The target is the HTH-type transcriptional regulator TsaQ1/TsaQ2 from Burkholderiales.

Target sequence: MVTINLPGSIDPHDLATDRHFAMNLARGVEVLRAFSAQNALLGNREISVITGLPKATVSRLTYTLTLLGLLDRETESQKFRLAAGILSLGHPFLASMQVRQLARPLMVELARRSGCTVNLGMRDRANVVYIDSIRPDAGNAHLPDIGATYPLMASAMGRALIFSAPEQERKTMLNFLRVHNSEMFATFKGALEKDRKLWDKHRYCHNAGDWRSEIHAVAVPIRPPGLAAPALAMNCTLYAHRDALERLPKEVVPMLKDAVRQLEAAQGLL

Starting nanobody, numbered sequentially along the chain like the target: QVQLVESGGGLVQAGGSLRLSCAASGSLEDMILTGWYRQAPGKQRELVAAILETDVIFYADSVKGRFTLSRDNAKNTVYLQMNSLKPEDTAVYYCNVYEGDNYWGQGTQVTVSS

Computed backbone of the complex, before any changes:
């Protein structure tokens, strides 16, 4: 059985009987999603195992994706990697986001002052995805990059996006998360409820090692300038083993809120 | 607005134990950070242990494995169990609550004799 990763806004249904659903396109997308930083070079058999697709189907898809410039085949191993066409496909998305250009100098200064890695992100289905990441000069900071993804419920940024959403949208997100992965929902429900109380009173979210014990983060949502603009959030991260983690609520949150307030004001001038 | 009353300090020989208590006038469950600081004569006040609203606990490196922080939400009280005490632990210990502002107790003296 083939698993197709649908957005959280789409009700489950039998895709095999949906004549409007282009199954081969969806399968091609799942082949692309098989690649990760840890598994950057994959053959057809490995992709077949990861996706659950038959080897013959994978072979046709990787052939097609290679011709389309979304995969490259390495000559010696005959395995595939994501190609530069992936970046070309994604570039207009990032380039259209004027908020990234406004945010970057604020994120650079915030990273310098706080000693944190500073990230900008948005929701993708059950996850947050980073659309920018700025490191401090310190060598021990956590080092994510654009495209890094984390569970929505288990991250401070994801919780900030949930809590700042309009009530009906928030209910829809929570229903999706409950149905999409009931085990993860049960695991992180307590952390979500605790962070909701913090959010209600102080308007930030705090991940105190919930996802990975060595990484702590505080996050604040960014008010969009209008209804058509995407909902974004900014976070600051520190490592537990080297940093005075009480700095996050006492020192970093005020700096983060100030950076977000400045970004919101800059967006209003556009 | 949060009033904090420490107790449990005193004189103890090296290797001994003490348990500090801090009773709060209001709920500690929803406070951003609750914990203990200490200040030895001629030194700056330093963090000893703290607990976040999420129940995550931080310890200073100098006390890890010897001190245990706990919170009783029903009693609005935070405890610091101090074991294997050393003369270097001699200080005034202050209860702290952070909720956008810092709230401090008056302090309790801990003296560890060699």
């Amino acid at each position: 059985m083939v698993t197709i990763n649908l957005p959280g806004s789409i009700d489950p249904h039998d895709l095999a009987t949906d004549r409007h659903f282009a199954m081969n396109l969806a399968r091609g997308v799942e082949v692309l999603r098989a690649f990760s930083a840890q598994n950057a070079l994959l053959g057809n058999r490995e992709i077949s195992v990861i996706t659950g697709l038959p080897k013959a189907t994978v072979s046709r898809l990787t052939y097609t994706l290679t011709l389309l410039g979304l995969l490259d085949r390495e000559t010696e191993s005959q395995k595939f990697r994501l190609a530069a066409g992936i970046l070309s496909l994604g570039h207009p998305f990032l380039a259209s986001m004027q908020v990234r250009q406004l945010a970057r100098p604020l994120m650079v200064e915030l990273a310098r002052r706080s000693g944190c890695t500073v990230n900008l992100g948005m929701r993708d289905r059950a996850n947050v995805v980073y659309i920018d990441s700025i490191r401090p000069d310190a060598g021990n900071a956590h080092l994510p990059d654009i495209g890094a993804t984390y569970p929505l419920m288990a991250s401070a940024m994801g919780r900030a996006l949930i809590f700042s959403a309009p009530e009906q949208e928030r209910k829809t997100m929570l229903n999706f998360l409950r149905v999409h992965n009931s085990e993860m929902f049960a695991t992180f429900k307590g952390a979500l409820e605790k962070d909701r109380k913090l959010w209600d009173k102080h308007r930030y979210c705090h991940n105190a090692g919930d996802w990975r014990s060595e990484i702590h983060a505080v996050a604040v949502p960014i008010r969009p300038p209008g209804l058509a603009a995407p909902a974004l959030a900014m976070n600051c991260t520190l490592y537990a083993h080297r940093d005075a983690l009480e700095r996050l609520p006492k020192e970093v949150v005020p700096m983060l809120k100030d950076a977000v307030r400045q970004l919101e004001a800059a967006q209003g001038l556009l | 607005q949060v009033q904090l009353v420490e107790s449990g300090g005193g004189l103890v020989q090296a290797g001994g134990s003490l348990r500090l208590s801090c009773a709060a006038s209001g709920s500690l469950e929803d406070m951003i950070l609750t914990g203990w600081y200490r200040q030895a004569p001629g030194k700056q006040r330093e963090l000893v242990a703290a607990i976040l609203e999420t129940d995550v606990i931080f310890y200073a490196d100098s006390v890890k494995g010897r001190f245990t922080l706990s919170r009783d939400n029903a009693k609005n009280t935070v405890y610091l169990q101090m074991n294997s005490l050393k003369p270097e632990d001699t200080a005034v210990y202050y209860c702290n609550v952070y909720e956008g502002d810092n709230y401090w107790g008056q302090g309790t003296q801990v003296t560890v004799s060699s």

All structures and binding outcomes here are computer predictions, not measurements.

The first mutant is E29Q + Y98D, with the starting binder as the reference. In CDR1, Glu29 only grazes target Lys197, while Tyr98 in CDR3 rests against target Pro249 and Lys250. This variant is predicted to lose affinity. The model cannot place it reliably, so its contacts are unknown. Aspartate could pair with a lysine, but probably cannot replace a ring covering a proline.

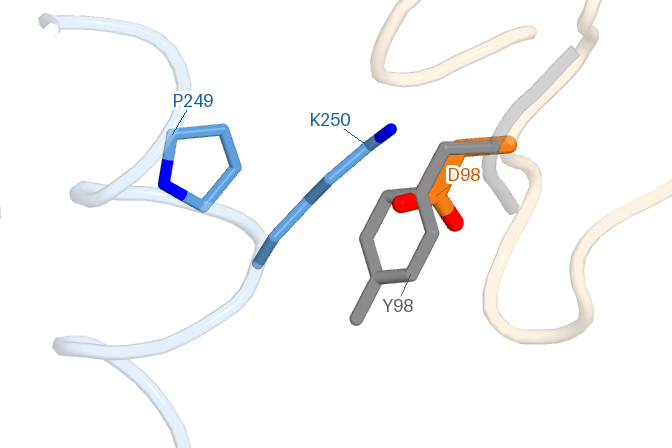
Y98D overlaid on the reference pose near target Pro249 and Lys250, with the old side chain gray, the new one orange and target residues blue. These views use one predicted model apiece and draw its polar contacts as dashes; some don't hold up in repeat predictions, and the text doesn't count them.

I32F + L52V alters CDR1 Ile32, which contacts target His202 and Pro249, and CDR2 Leu52, which lies against target His206. Predicted binding deteriorates. No dependable pose emerges. Both replacements remain hydrophobic, so shape may matter more than greasiness, though either mutation could be responsible.

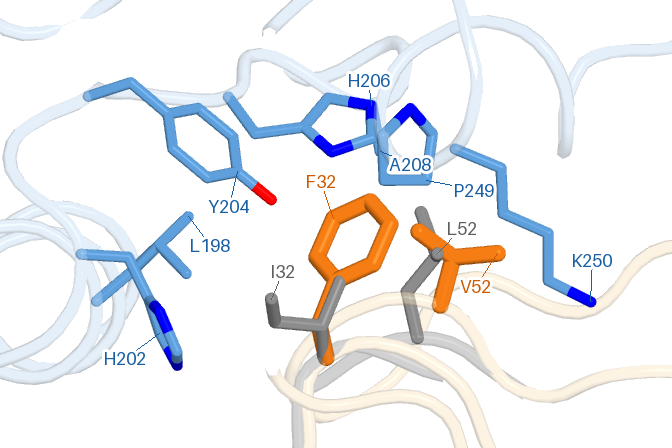
I32F + L52V overlaid on the reference pose, near target His202, His206 and Pro249.

I32V + L52M + Y98T revisits the binder residues touching target His202 and Pro249 (Ile32), His206 (Leu52), and Pro249 and Lys250 (Tyr98). This form is expected to grip the target less tightly. Its placement is uncertain, but shrinking both 32 and 98 plausibly leaves Pro249 poorly covered.

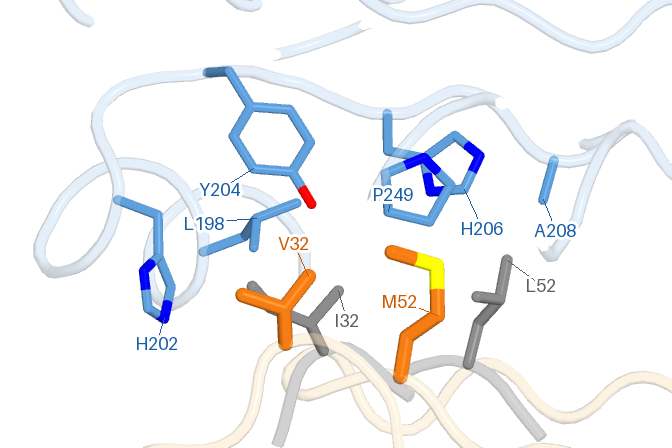
I32V + L52M beside target His202, His206 and Pro249.

Next comes I32T + F58N + E99W. Besides Ile32, it replaces CDR2 Phe58, which leans on target Leu245 and Glu246, and CDR3 Glu99, which forms a salt bridge with target Lys201 and a hydrogen bond with His202. Against the reference, the modelled hold is looser. The complex is unresolved. Tryptophan cannot make that salt bridge and the other two mutations remove nonpolar surface, so several causes are possible.

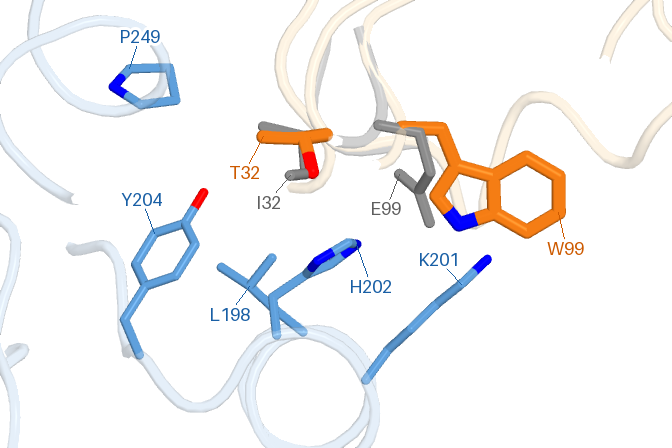
I32T + E99W overlaid on the reference pose, near target Lys201, His202 and Pro249.

I32Q + G100S + N102I changes Ile32, again at target His202 and Pro249, and two CDR3 residues. Gly100 has no consistent partner, and Asn102 hydrogen-bonds to target Lys250. Once these mutations are made, the binder is predicted to grip more loosely than the reference. No trustworthy geometry is available. Putting a polar group at a packing position and a hydrocarbon beside a lysine's charge could each be costly.

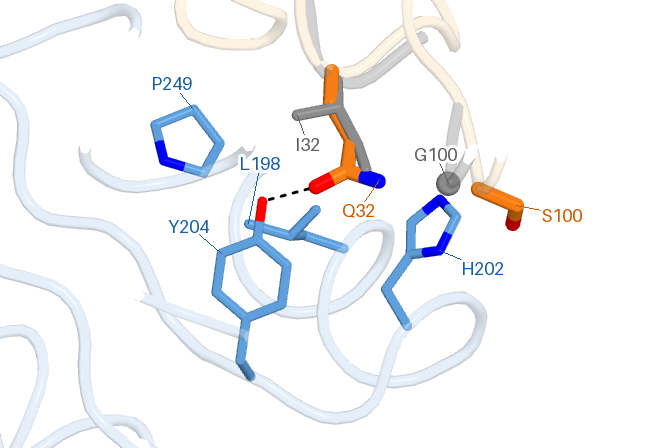
I32Q + G100S near target Leu198, His202, Tyr204 and Pro249.

In L33P + Y98L, the outgoing CDR1 Leu33 touches target Glu246 and Lys250, and Tyr98 covers Pro249 and Lys250. The variant loses affinity in the prediction, and the model settles on no clear arrangement. Proline may distort CDR1, and leucine lacks the flat face of an aromatic ring.

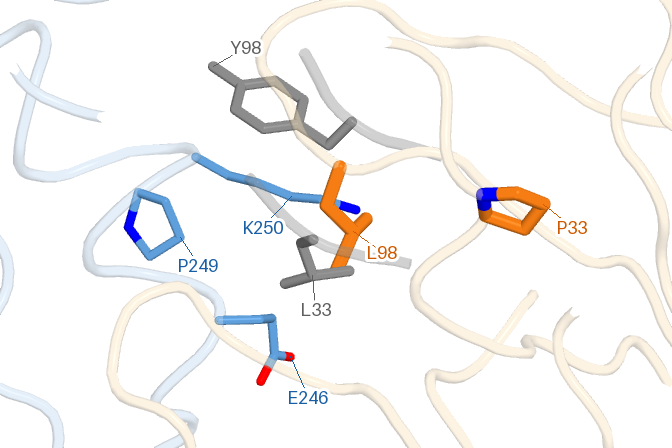
L33P + Y98L overlaid on the reference pose, near target Glu246, Pro249 and Lys250.

E29Y + L33D + E99H replaces Glu29 at the fringe of target Lys197, Leu33 against Glu246 and Lys250, and Glu99 at Lys201 and His202. Computed binding deteriorates. Without a credible pose the reasons are speculative: Asp33 would bring a negative charge near target Glu246, and His99 gives up the charge that pairs with Lys201.

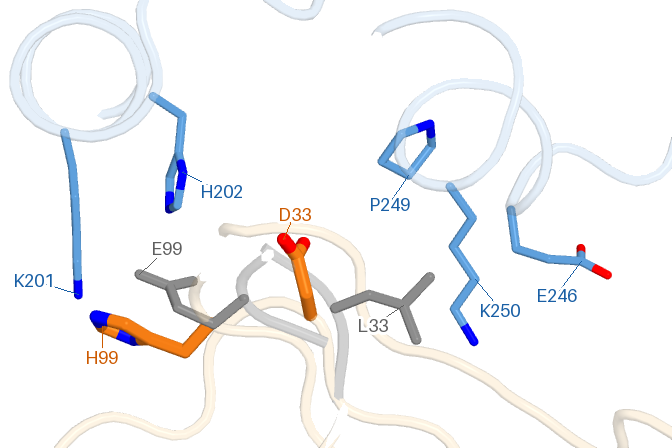
L33D + E99H overlaid on the reference pose, near target Lys201, His202, Glu246 and Lys250.

E53L + N102Y exchanges CDR2 Glu53, which brushes target Lys197 and Leu198, and Asn102, a hydrogen-bond partner of target Lys250. This form is predicted to grip less tightly. The new contacts cannot be read with confidence. Removing an acid near one lysine and a compact polar group at another may suit this basic surface poorly.

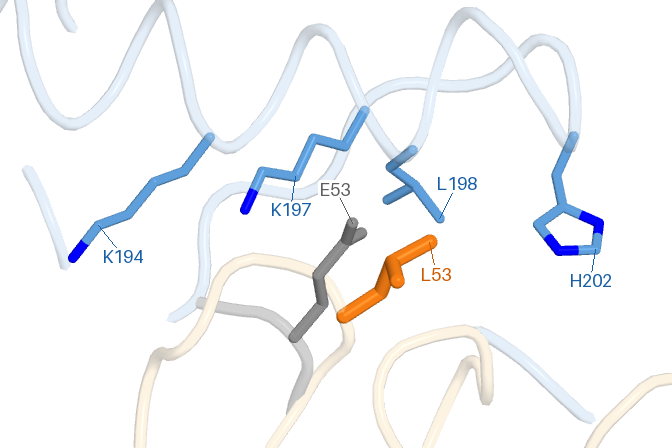
E53L near target Lys194, Lys197, Leu198 and His202.

F58Y + Y98F + E99D changes Phe58 at target Leu245 and Glu246, Tyr98 at Pro249 and Lys250, and Glu99 at Lys201 and His202. Compared with the reference, the predicted hold is firmer, and this mutant becomes the new reference. Tyr58 keeps only the Leu245 contact, while Phe98 keeps both of its partners, suggesting that the ring matters more than the hydroxyl. Asp99 retains the Lys201 salt bridge and makes a backbone hydrogen bond with His202. Binder Glu53 also comes to lie against target His206 and hydrogen-bonds to it. Preserving the chemistry while adjusting the fit may explain the gain, but no single mutation can be credited.

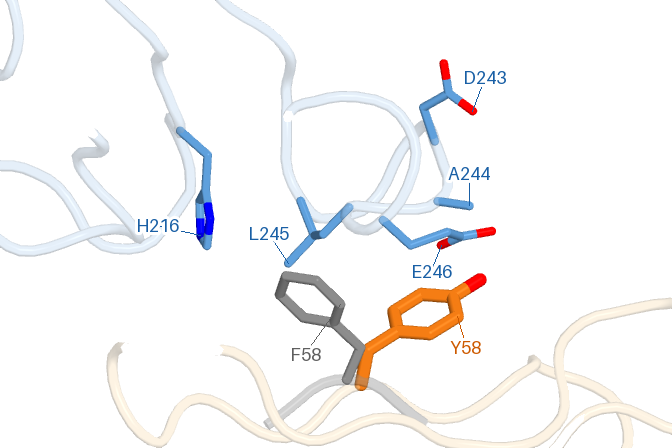
F58Y beside target Asp243, Leu245 and Glu246.

L52F + T54N lies within CDR2. In the current reference, Leu52 sits against target Leu245 and Thr54 against target Ala208. With these mutations, the binder is expected to grip about as tightly as the reference, and they are not kept. Phe52 reaches target His206, Ala208 and Glu246, and Asn54 hydrogen-bonds to target Asp210. However, binder Glu53 now lies near the like charge of target Asp195. Gains and costs may cancel, and added contacts alone evidently do not ensure an improvement.

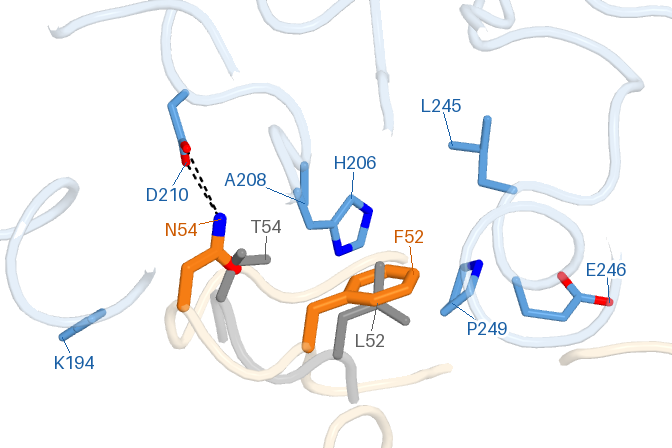
L52F + T54N near target His206, Ala208, Asp210, Leu245 and Glu246.

In the reference for I32R + G100D + N102L, Ile32 nestles among target Leu198, His202, Tyr204 and Pro249. Gly100 skims His202, and Asn102 bonds to Lys250. The variant is predicted to lose a great deal of affinity, and no reliable complex is found. A long, charged arginine probably fits that largely nonpolar patch badly, and leucine cannot accept a hydrogen bond from Lys250. The share due to Asp100 is unknown.

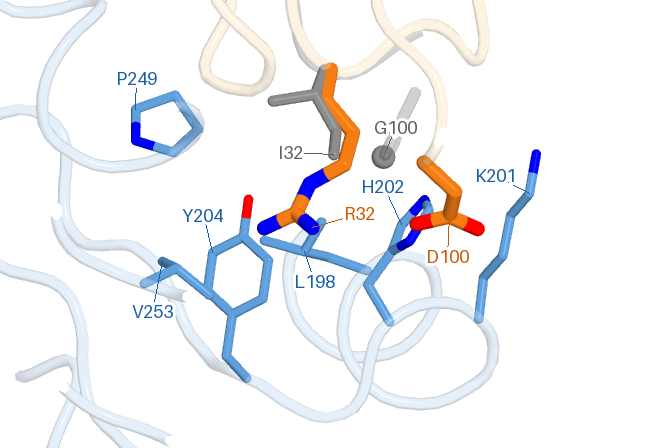
I32R + G100D overlaid on the reference pose, near target Leu198, His202, Tyr204 and Pro249.

V56A + N102D replaces CDR2 Val56, now only lightly touching target Ala208 and His216, and Asn102, still bonded to target Lys250. Predicted binding improves, and both mutations enter the reference. Ala56 stays marginally in touch with Ala208, while Asp102 turns the hydrogen bond into a salt bridge. Binder Asp99 gains a hydrogen bond to His202, although Glu53 approaches target Asp195. The new charge pair is a likely contributor, consistent with the losses in mutants carrying Ile, Tyr or Leu at 102, but it is not tested apart from V56A.

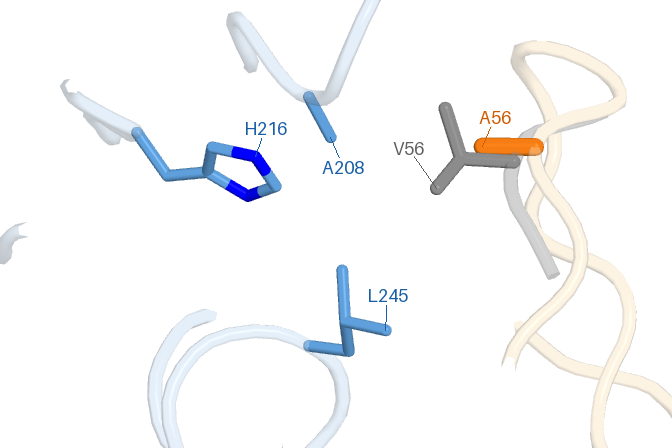
V56A near target Ala208, His216 and Leu245.

L52S is a single mutation of the binder leucine lying against target Leu245. This form is predicted to grip more tightly and becomes the reference. Ser52 still touches Leu245, so the contacts do not explain the gain, though it belongs to this mutation alone. Position 52 appears not to need a large hydrophobic side chain, which suggests that the earlier losses with Val and Met owe something to their accompanying mutations.

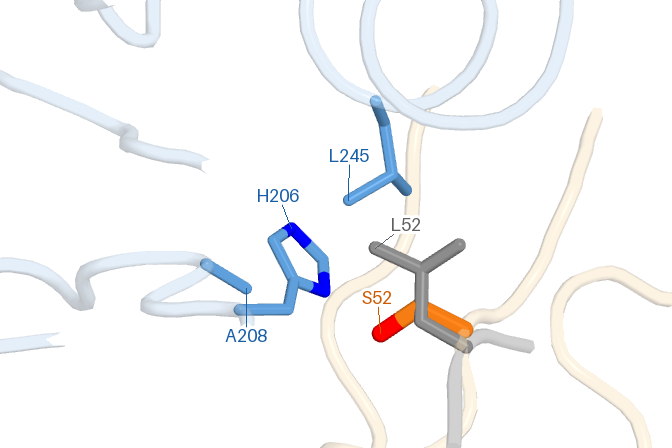
L52S near target His206, Ala208 and Leu245.

I57F + F98L + G100H replaces CDR2 Ile57, at the edge of target Leu245, Phe98 over Pro249 and Lys250, and Gly100, just within reach of His202. Against the reference, the computed hold is far looser, and the mutations are dropped. The model offers no convincing pose. As with every other nonaromatic residue tried at 98, loss of the ring is a suspect, although added bulk at 57 or 100 could also interfere.

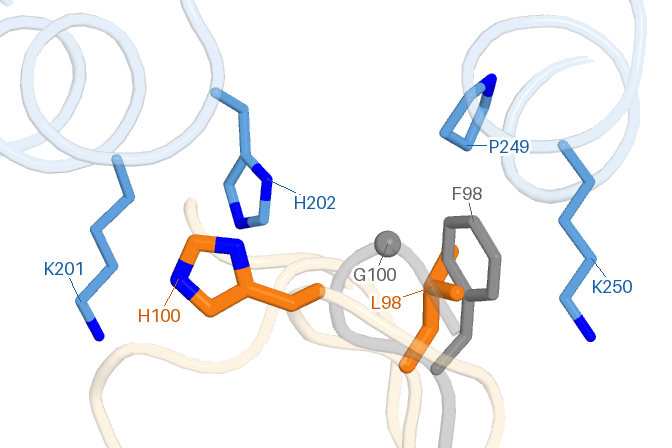
F98L + G100H near target Lys201, His202, Pro249 and Lys250.

The best design overall carries L52S + V56A + F58Y + Y98F + E99D + N102D. It is predicted to bind far better than the starting nanobody, with moderate confidence in the modelled interface.

Final sequence: QVQLVESGGGLVQAGGSLRLSCAASGSLEDMILTGWYRQAPGKQRELVAAISETDAIYYADSVKGRFTLSRDNAKNTVYLQMNSLKPEDTAVYYCNVFDGDDYWGQGTQVTVSS

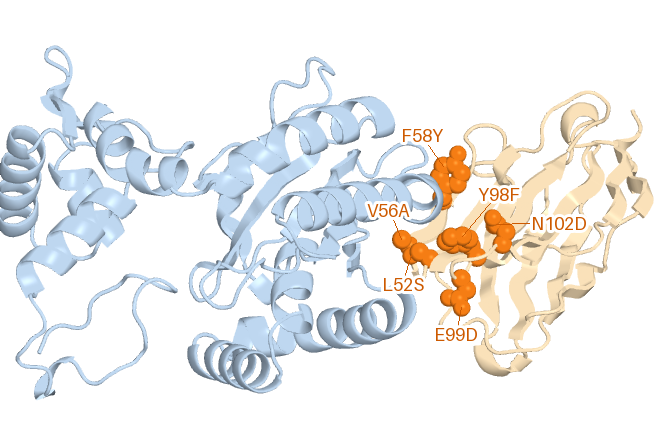
The final complex, with the target pale blue, the binder pale orange and side chains that differ from the start shown as orange spheres.

The predictions favor a binder that meets this target's lysines with acidic and polar groups. Target Lys250 is the hub, forming a salt bridge with binder Asp102 and hydrogen bonds with Tyr37 and Asn96. Binder Asp99 pairs with Lys201 and bonds to His202. Asp30 and Asp55 pair with Lys197 and Lys194, and Glu53 bonds to His206.

The favored packing uses binder Ile32 against target Leu198, His202 and Pro249, and an aromatic ring at 98 over Pro249 and Lys250. Binder Leu33 covers target Leu245 and Glu246, with framework Tyr37 and Leu47 also meeting Glu246. Small side chains suffice beside Leu245, namely serine at 52 and alanine at 56.

The predictions argue against replacing Ile32 or Leu33, removing the ring at 98 or the acid at 99, placing hydrophobic residues at 102, and substituting Gly100. These cautions all come from mutants with several mutations and uncertain poses, so they describe recurring patterns rather than isolated effects.